# Side-chain changes in a minibinder against a DUF2017 family protein

The target was a DUF2017 family protein from an unclassified Jatrophihabitans.

Target sequence, possibly a single domain: MRVGAGREGAKVRVDAGEAATLVTLLTDLLAALQPDGLDAHDPVRQRLFPDGYRDDPASARAFRDLTESSLGAERTERVRRCLAEVSALGDRPAQVVLDDEAGDRWLRVLADLRLAVGTRLGVTEQTDFHDGDGPDAAARSVYLWLTAVQDALVRALMN

Starting 64-residue minibinder: SRKYILALADSRSLILNYIDAGMKDKAKELFEYYVKKFSKEYEKMDEEARRIFEKYKEKLEKKL

The two are predicted to dock like this:
Amino acid sequence: MRVGAGREGAKVRVDAGEAATLVTLLTDLLAALQPDGLDAHDPVRQRLFPDGYRDDPASARAFRDLTESSLGAERTERVRRCLAEVSALGDRPAQVVLDDEAGDRWLRVLADLRLAVGTRLGVTEQTDFHDGDGPDAAARSVYLWLTAVQDALVRALMN
Amino acid sequence: SRKYILALADSRSLILNYIDAGMKDKAKELFEYYVKKFSKEYEKMDEEARRIFEKYKEKLEKKL
């Protein structure tokens, strides 16, 4: 995926394989964001809806219940809009221009995707990715790809 | 510089999520925390990361 800055916003070139990957990831994220989409103990759920009051569990539960409902609805809408946009690209390479609103929405959705994939991989700020083999190789490739896209999009939109 | 770019993006998304939820006090607390954190490392940033950090501060300040 190639990302560039333009006068009208970020210019993004997406090929058919990349679009198909995004459809899969966004569909899974949309399902995860549903009220019963992830188990309450799933670390992905905890990362997507972090507690705001970690030193007071009763207040943290009340805060989480309130913010989880509001955050879930708005995240779901952002993800749905991104999914619709990628699905409309079809099976051909396409270039899209993301204006300020669409760019902001994609930055936020990419952050959520990276958070979900990274959590499944056990990624921390100190994690050193090695090329290669292993049961997580495909997921690591997706994470590195999402990371490169996020980096390029920030540079295109916030520079 | 990629680590700063990504950290700015991630913290921005978190702060905006709290703003959208109507939790402006929490969003402001997080904004102040992250601005302080990135400011301590300003001299380690390259020129592009510094420009993005300035834009980050400007745009979030307007929403808070």

All structures and effects on binding were computed, and none was measured.

## Step 1: Asp10 to Arg and Asn17 to Asp

In binder helix 1, Asp10 formed a salt bridge with target Arg114, while Asn17 lay against target Leu71 and hydrogen-bonded to Arg78 and Arg108. Relative to the starting design, changing Asp10 to Arg and Asn17 to Asp greatly weakened the predicted association. No reliable pose emerged, and the starting design remained the current lead. Repulsion between the new arginine and target Arg114 may have contributed.

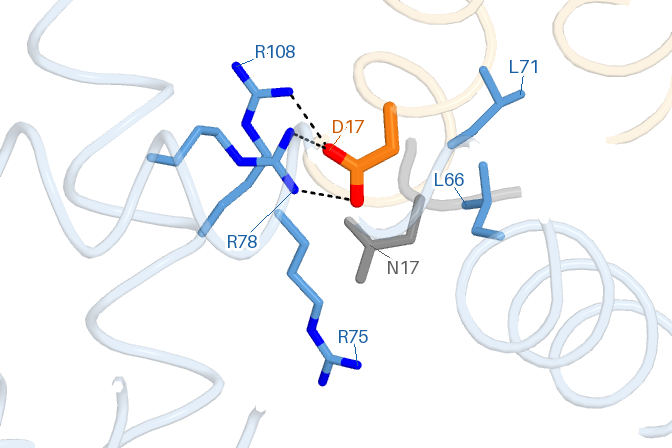
Binder Asn17 (gray) to Asp (orange), with target Leu66, Leu71, Arg75, Arg78 and Arg108 in blue. These views use one predicted model apiece and draw its polar contacts as dashes; the text counts only contacts that most of the models share.

## Step 2: Ala7 to Asp and Asn17 to Asp

Asn17 to Asp was next paired with Ala7 to Asp, at a helix 1 position without steady target contact. Given these changes, binding was expected to improve, and both were carried forward. Binder Asp17 still touched target Leu71 and formed salt bridges with Arg75, Arg78 and Arg108, although binder Ala21 lost its packing against that leucine. The arginine cluster plausibly suited a carboxylate despite nearby target Asp112, making Asp10 to Arg the likelier liability in step 1.

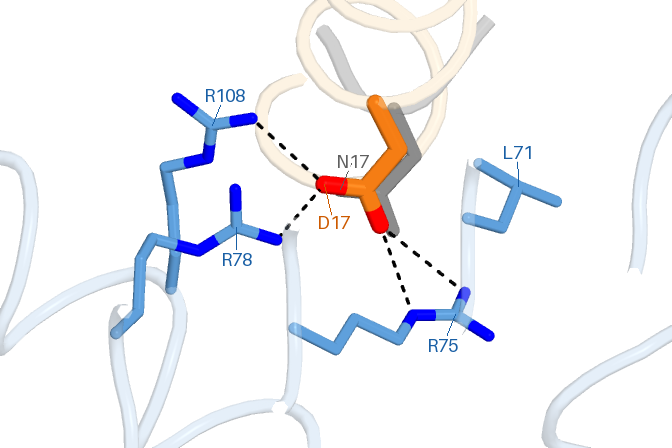
Binder Asn17 to Asp, with target Leu71, Arg75, Arg78 and Arg108.

## Step 3: Asp17 to Ser and Asp20 to Glu

Like Asp17, binder Asp20 paired with target Arg78 and Arg108, although it also lay near target Glu74. In short, the prediction for Asp17 to Ser with Asp20 to Glu was much worse. The binder could not be placed confidently. Serine removed a charge from the arginine cluster, and the longer glutamate may have fitted poorly.

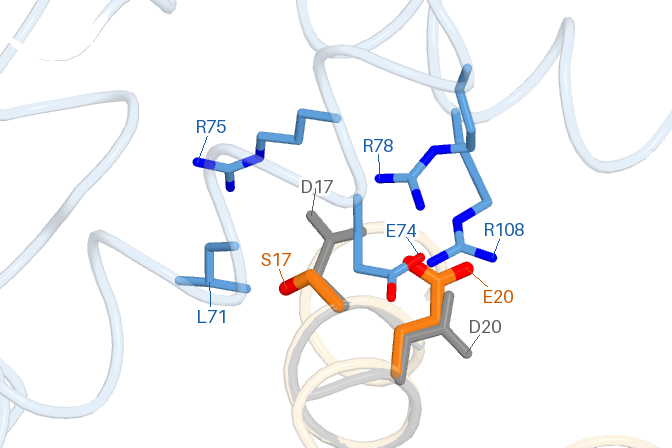
Binder Asp17 to Ser and Asp20 to Glu, overlaid on the earlier pose, with target Glu74, Arg75, Arg78 and Arg108.

## Step 4: Leu16 to Asp and Glu48 to Tyr

Binder Leu16 rested against target Arg108 and made a backbone hydrogen bond to it. In helix 3, Glu48 formed a salt bridge with target Arg155 and a hydrogen bond with Asn159. The variant's predicted affinity fell far below that of the current lead. Its pose was uncertain, and losing either the leucine packing or the salt bridge could have been responsible.

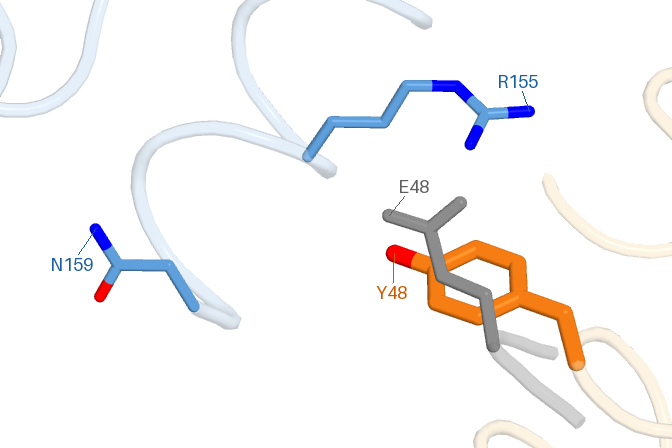
Binder Glu48 to Tyr, with target Arg155 and Asn159.

## Step 5: Asp20 to Gly and Glu48 to Met

These changes removed two binder carboxylates, one paired with target Arg78 and Arg108 and the other with Arg155. Relative to the current lead, they greatly weakened the modelled association. Gly20 only grazed target Glu74, and Met48 lay against target Asn159. The pose shifted, and helix 1 lost packing against target Thr147, Gln150 and Asp151, suggesting that one or both acids had helped position the binder.

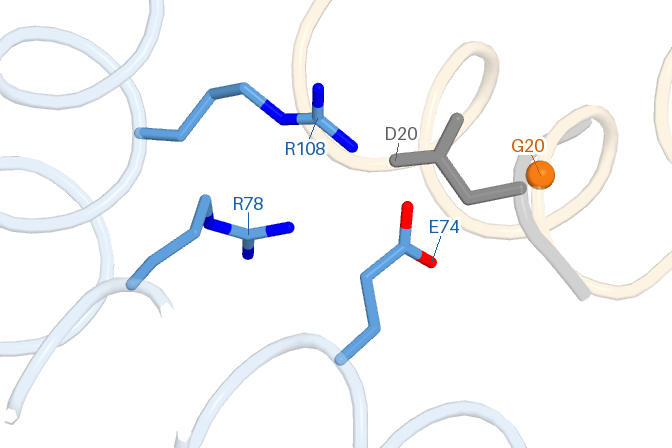
Binder Asp20 to Gly, with target Glu74, Arg78 and Arg108.

## Step 6: Glu48 to Arg and Arg51 to Leu

Binder Glu48 paired with target Arg155, and both it and binder Arg51 hydrogen-bonded to target Asn159. Given the two changes, binding was expected to diminish sharply. Arg48 contacted target Arg155 and hydrogen-bonded to its backbone, while Leu51 found no steady partner. Bringing two positive charges together probably cost more than that bond returned.

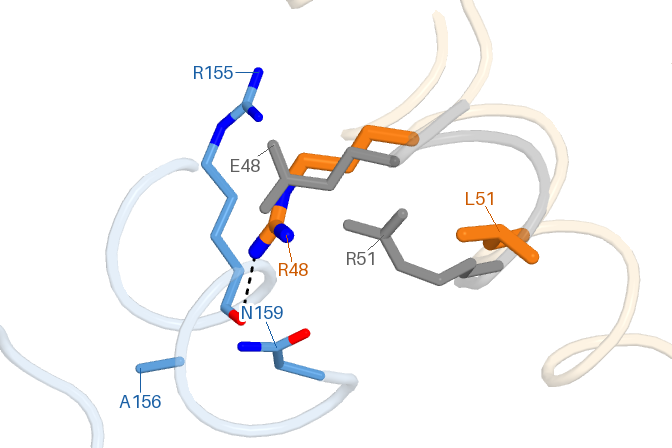
Binder Glu48 to Arg and Arg51 to Leu, with target Arg155, Ala156 and Asn159.

## Step 7: Arg2 to Tyr and Ala9 to Gly

In helix 1, Arg2 formed a salt bridge with target Asp151, and Ala9 touched target Gln150. In a word, the prediction for this pair of changes was worse. Tyr2 lay against target Thr147 and Asp151, whereas Gly9 made only marginal contact. Binder Asp10 gained a hydrogen bond to target Gln150, but binder Asp17 and Ile52 lost packing against target Leu71 and Val154, respectively. The missing salt bridge was one plausible cause.

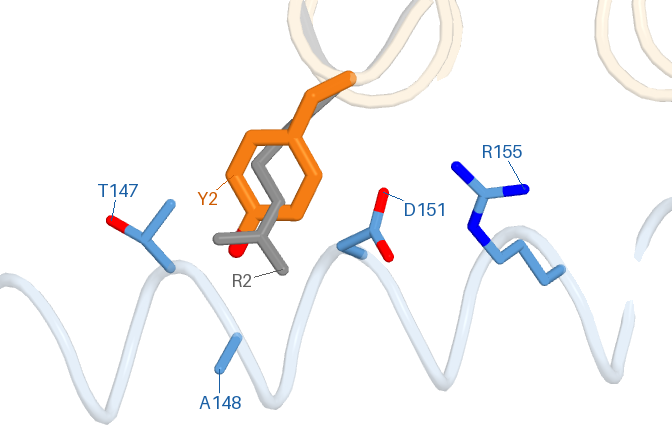
Binder Arg2 to Tyr, with target Thr147, Ala148, Asp151 and Arg155.

## Step 8: Ile5 to Lys and Lys55 to Asn

Ile5 in helix 1 nestled among target Asp151, Val154 and Arg155, and Lys55 in helix 3 touched target Met158. The variant's computed affinity sank far below that of the current lead. The binder shifted, leaving Lys5 and Asn55 brushing target Tyr53 and Asp56, respectively, and breaking the salt bridge of binder Arg2. The site that held isoleucine probably accommodated a charged lysine poorly.

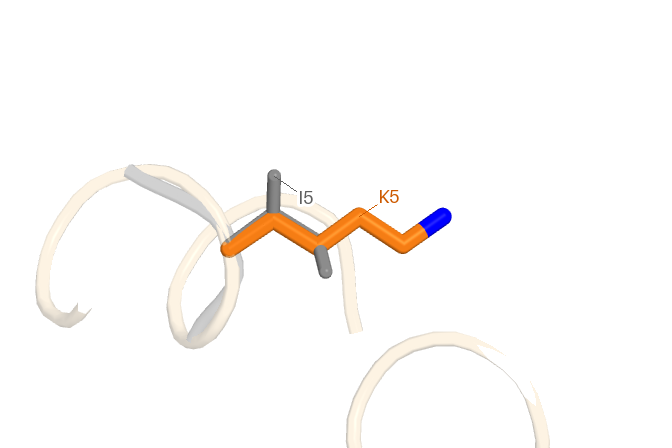
Binder Ile5 to Lys, with the earlier binder overlaid on the variant's pose.

## Step 9: Lys26 to Arg

Lys26 in binder helix 2 hydrogen-bonded to the backbone of target Gly52. Relative to the current lead, changing it to Arg greatly weakened the predicted association. No dependable pose was obtained. Arginine retains both the charge and the ability to donate hydrogen bonds, so the contacts did not explain this result.

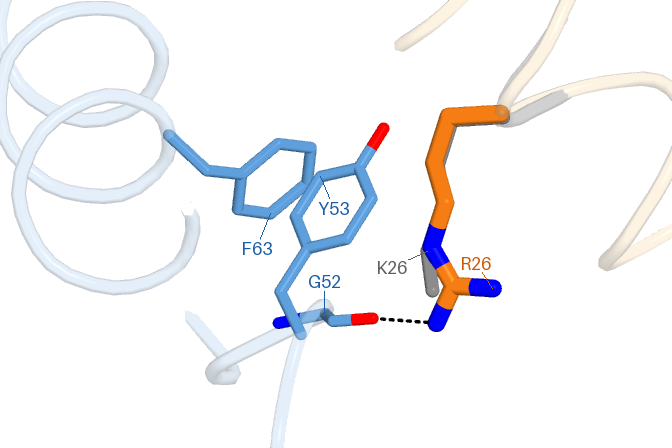
Binder Lys26 to Arg, with target Gly52, Tyr53 and Phe63.

## Step 10: Ile5 to Thr and Ala9 to Leu

Binder Ile5 and Ala9 sat against the target helix bearing Gln150 and Val154. Given Ile5 to Thr and Ala9 to Leu, much poorer binding was expected. The complex could not be modelled confidently. Threonine may have offered too little nonpolar surface, or leucine may have crowded the helices apart.

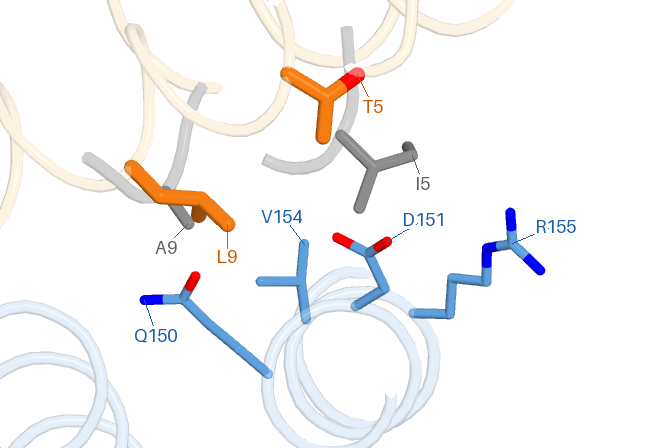
Binder Ile5 to Thr and Ala9 to Leu, with target Gln150, Asp151, Val154 and Arg155.

## Step 11: Tyr18 to Lys, Ala21 to Phe and Ile52 to Leu

In helix 1, Tyr18 contacted target Phe63, and Ala21 grazed target Ser70 and Leu71. Ile52 in helix 3 lay against target Val154, Arg155 and Met158. The prediction for the three changes was, in brief, much worse. Without a reliable pose, lost aromatic packing, added bulk and altered branching all remained possible causes.

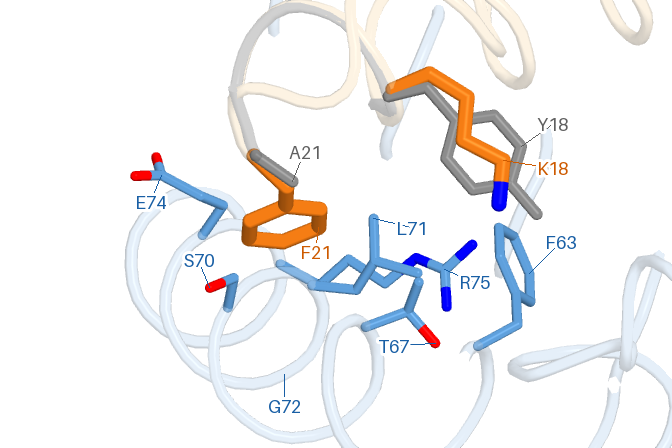
Binder Tyr18 to Lys and Ala21 to Phe, overlaid on the earlier pose, with target Phe63, Thr67, Ser70 and Leu71.

## Step 12: Ile52 to Phe

Binder Ile52, seated against target Val154, Arg155 and Met158, was next changed alone, to Phe. Predicted affinity dropped far below that of the current lead. The binder's placement was uncertain, perhaps because the rigid ring was too large for the site.

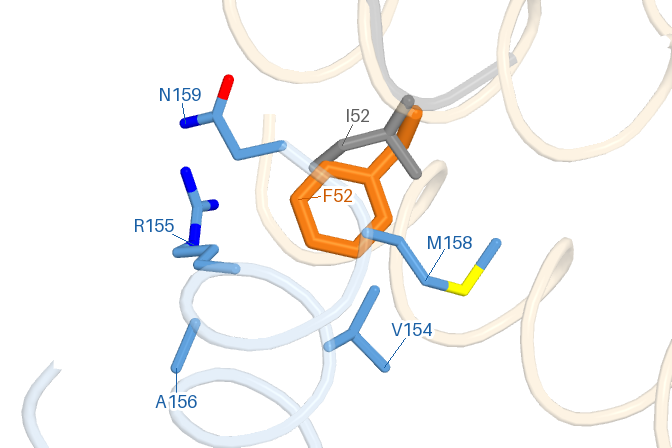
Binder Ile52 to Phe, overlaid on the earlier pose, with target Val154, Arg155, Met158 and Asn159.

## Step 13: Leu16 to Val and Glu48 to Asp

These changes shortened the binder side chains that contacted target Arg108 and Arg155, respectively. Relative to the current lead, they greatly weakened the computed association. Neither new residue held steady contact. The pose shifted, and binder Asp20 lost its salt bridge with target Arg78. Reach, as well as chemical class, appeared to matter at one or both positions.

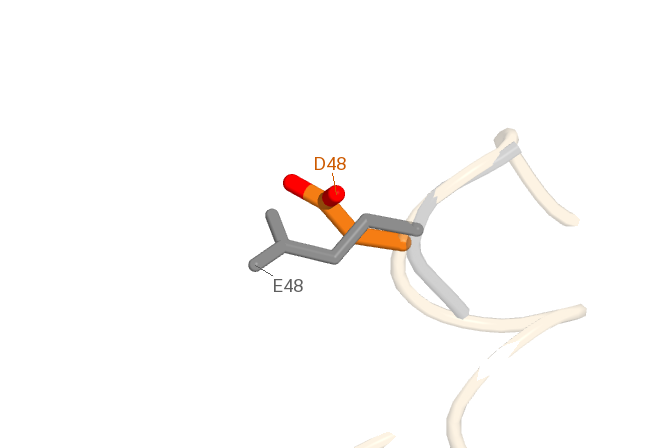
Binder Glu48 to Asp, with the earlier binder overlaid on the variant's pose.

## Step 14: Ser13 to Lys and Leu16 to Trp

Ser13 and Leu16, a turn apart in binder helix 1, both touched target Arg108. Given the two changes, binding was expected to diminish. In a different pose, Lys13 paired with target Asp112 and contacted target Leu48, Pro50, Leu115 and the like-charged Arg75, while Trp16 had no steady partner. The new contacts apparently did not compensate for the original arrangement.

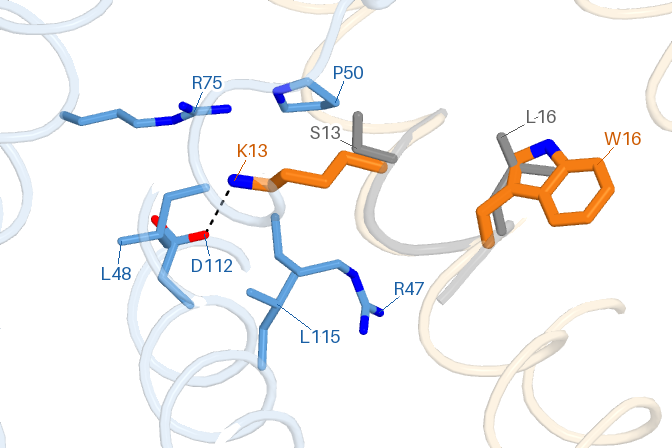
Binder Ser13 to Lys and Leu16 to Trp, with the earlier binder overlaid on the variant's pose beside target Leu48, Pro50, Arg75, Asp112 and Leu115.

## Step 15: Glu48 to Trp

Binder Glu48, the partner of target Arg155 and Asn159, was changed alone to Trp. In a word, the prediction was worse. Trp48 still lay against target Arg155, but without a salt bridge. Binder Arg51 lost its hydrogen bond and binder Ala9 and Ile52 lost packing, although Lys55 gained contact with target Asn159. Aromatic bulk seemed a poor substitute for the charge pair.

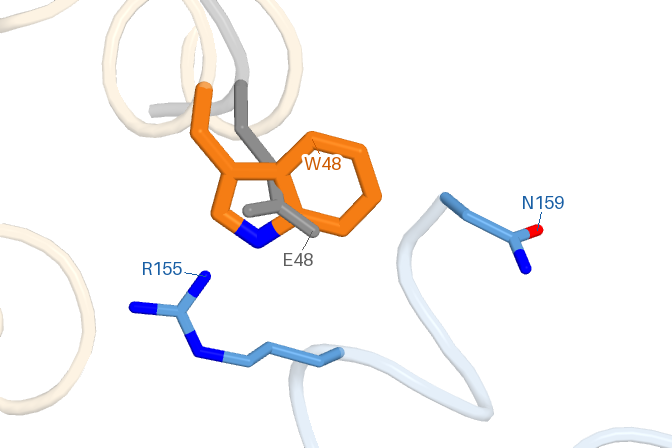
Binder Glu48 to Trp, with target Arg155 and Asn159.

## Step 16: Lys26 to Tyr

Binder Lys26, hydrogen-bonded to the backbone of target Gly52, was changed to Tyr. Predicted affinity rose above that of the current lead, and the change was carried forward. Tyr26 settled against target Tyr53 and Phe63, and binder Ala21 gained packing against target Ser70 and Leu71. This aromatic patch probably suited a ring better than either lysine or arginine.

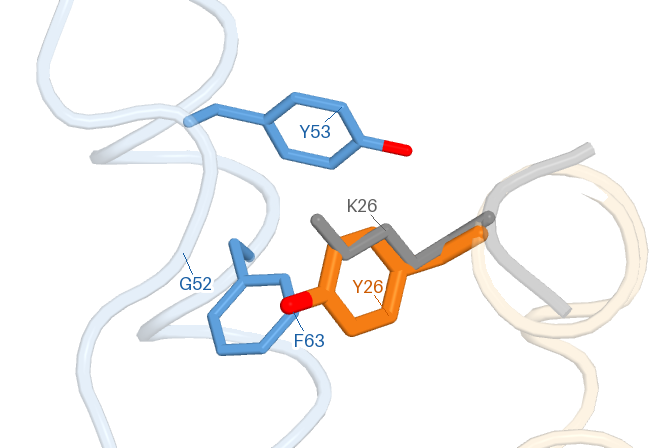
Binder Lys26 to Tyr, with target Gly52, Tyr53 and Phe63.

## Step 17: Ala9 to Gly, Asp10 to Asn and Glu54 to Lys

In the current lead, Ala9 only grazed target Gln150 and Val154, Asp10 paired with target Arg114, and Glu54 in helix 3 had no steady target contact. Together, the three changes strengthened the predicted association and were retained. Asn10 exchanged the salt bridge for a hydrogen bond to target Gln150, Gly9 made only marginal contact, and Lys54 had no steady partner. Binder Glu48 and Arg51 lost their hydrogen bonds to target Asn159, and binder Lys55 its packing against target Met158. The contacts did not clearly explain the gain, and no single change could be credited.

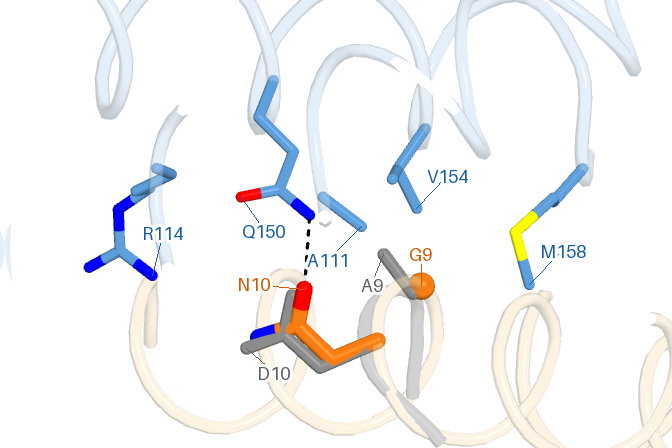
Binder Ala9 to Gly and Asp10 to Asn, with target Arg114, Gln150, Val154 and Met158.

## The final design and the target's preferences

The best design came from step 17 and was predicted to bind far better than the starting one. It combined Ala7 to Asp, Ala9 to Gly, Asp10 to Asn, Asn17 to Asp, Lys26 to Tyr and Glu54 to Lys, and its interface was modelled confidently.

Final sequence: SRKYILDLGNSRSLILDYIDAGMKDYAKELFEYYVKKFSKEYEKMDEEARRIFKKYKEKLEKKL

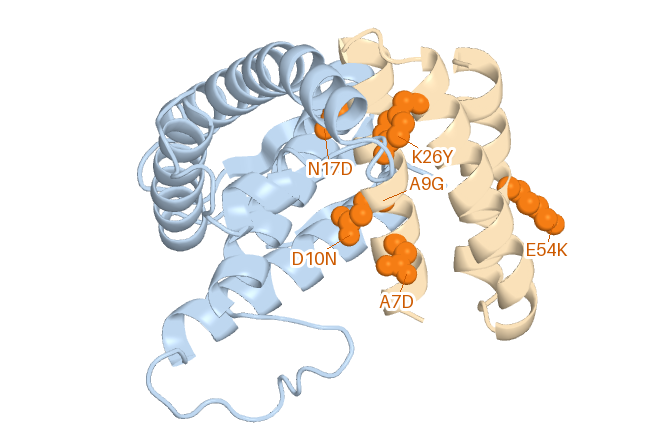
The final complex, with the target pale blue, the binder pale orange and side chains differing from the start as orange spheres.

The predictions favored aspartates at binder positions 17 and 20, facing the cluster of target Arg75, Arg78 and Arg108, with Ser13 and Leu16 of the binder alongside. Around target Phe63, they favored aromatic packing from binder Tyr26, accompanied by Tyr18 and Met23. Along the target's last helix, the preferred binder placed aliphatic Ile5 and Ile52 against the stretch from Asp151 to Met158, flanked by salt bridges from Arg2 to target Asp151 and from Glu48 to target Arg155. A small residue at binder position 9 and a neutral amide at position 10 were accommodated.

Among single binder changes, the predictions disfavored Arg26, Trp48 and Phe52. With less certainty, because the changes came in combination, they also argued against arginine opposite target Arg114 or Arg155, a polar residue at position 5, bulk at position 9, removal of the acids at 17 and 20, and shorter side chains at 16 and 48.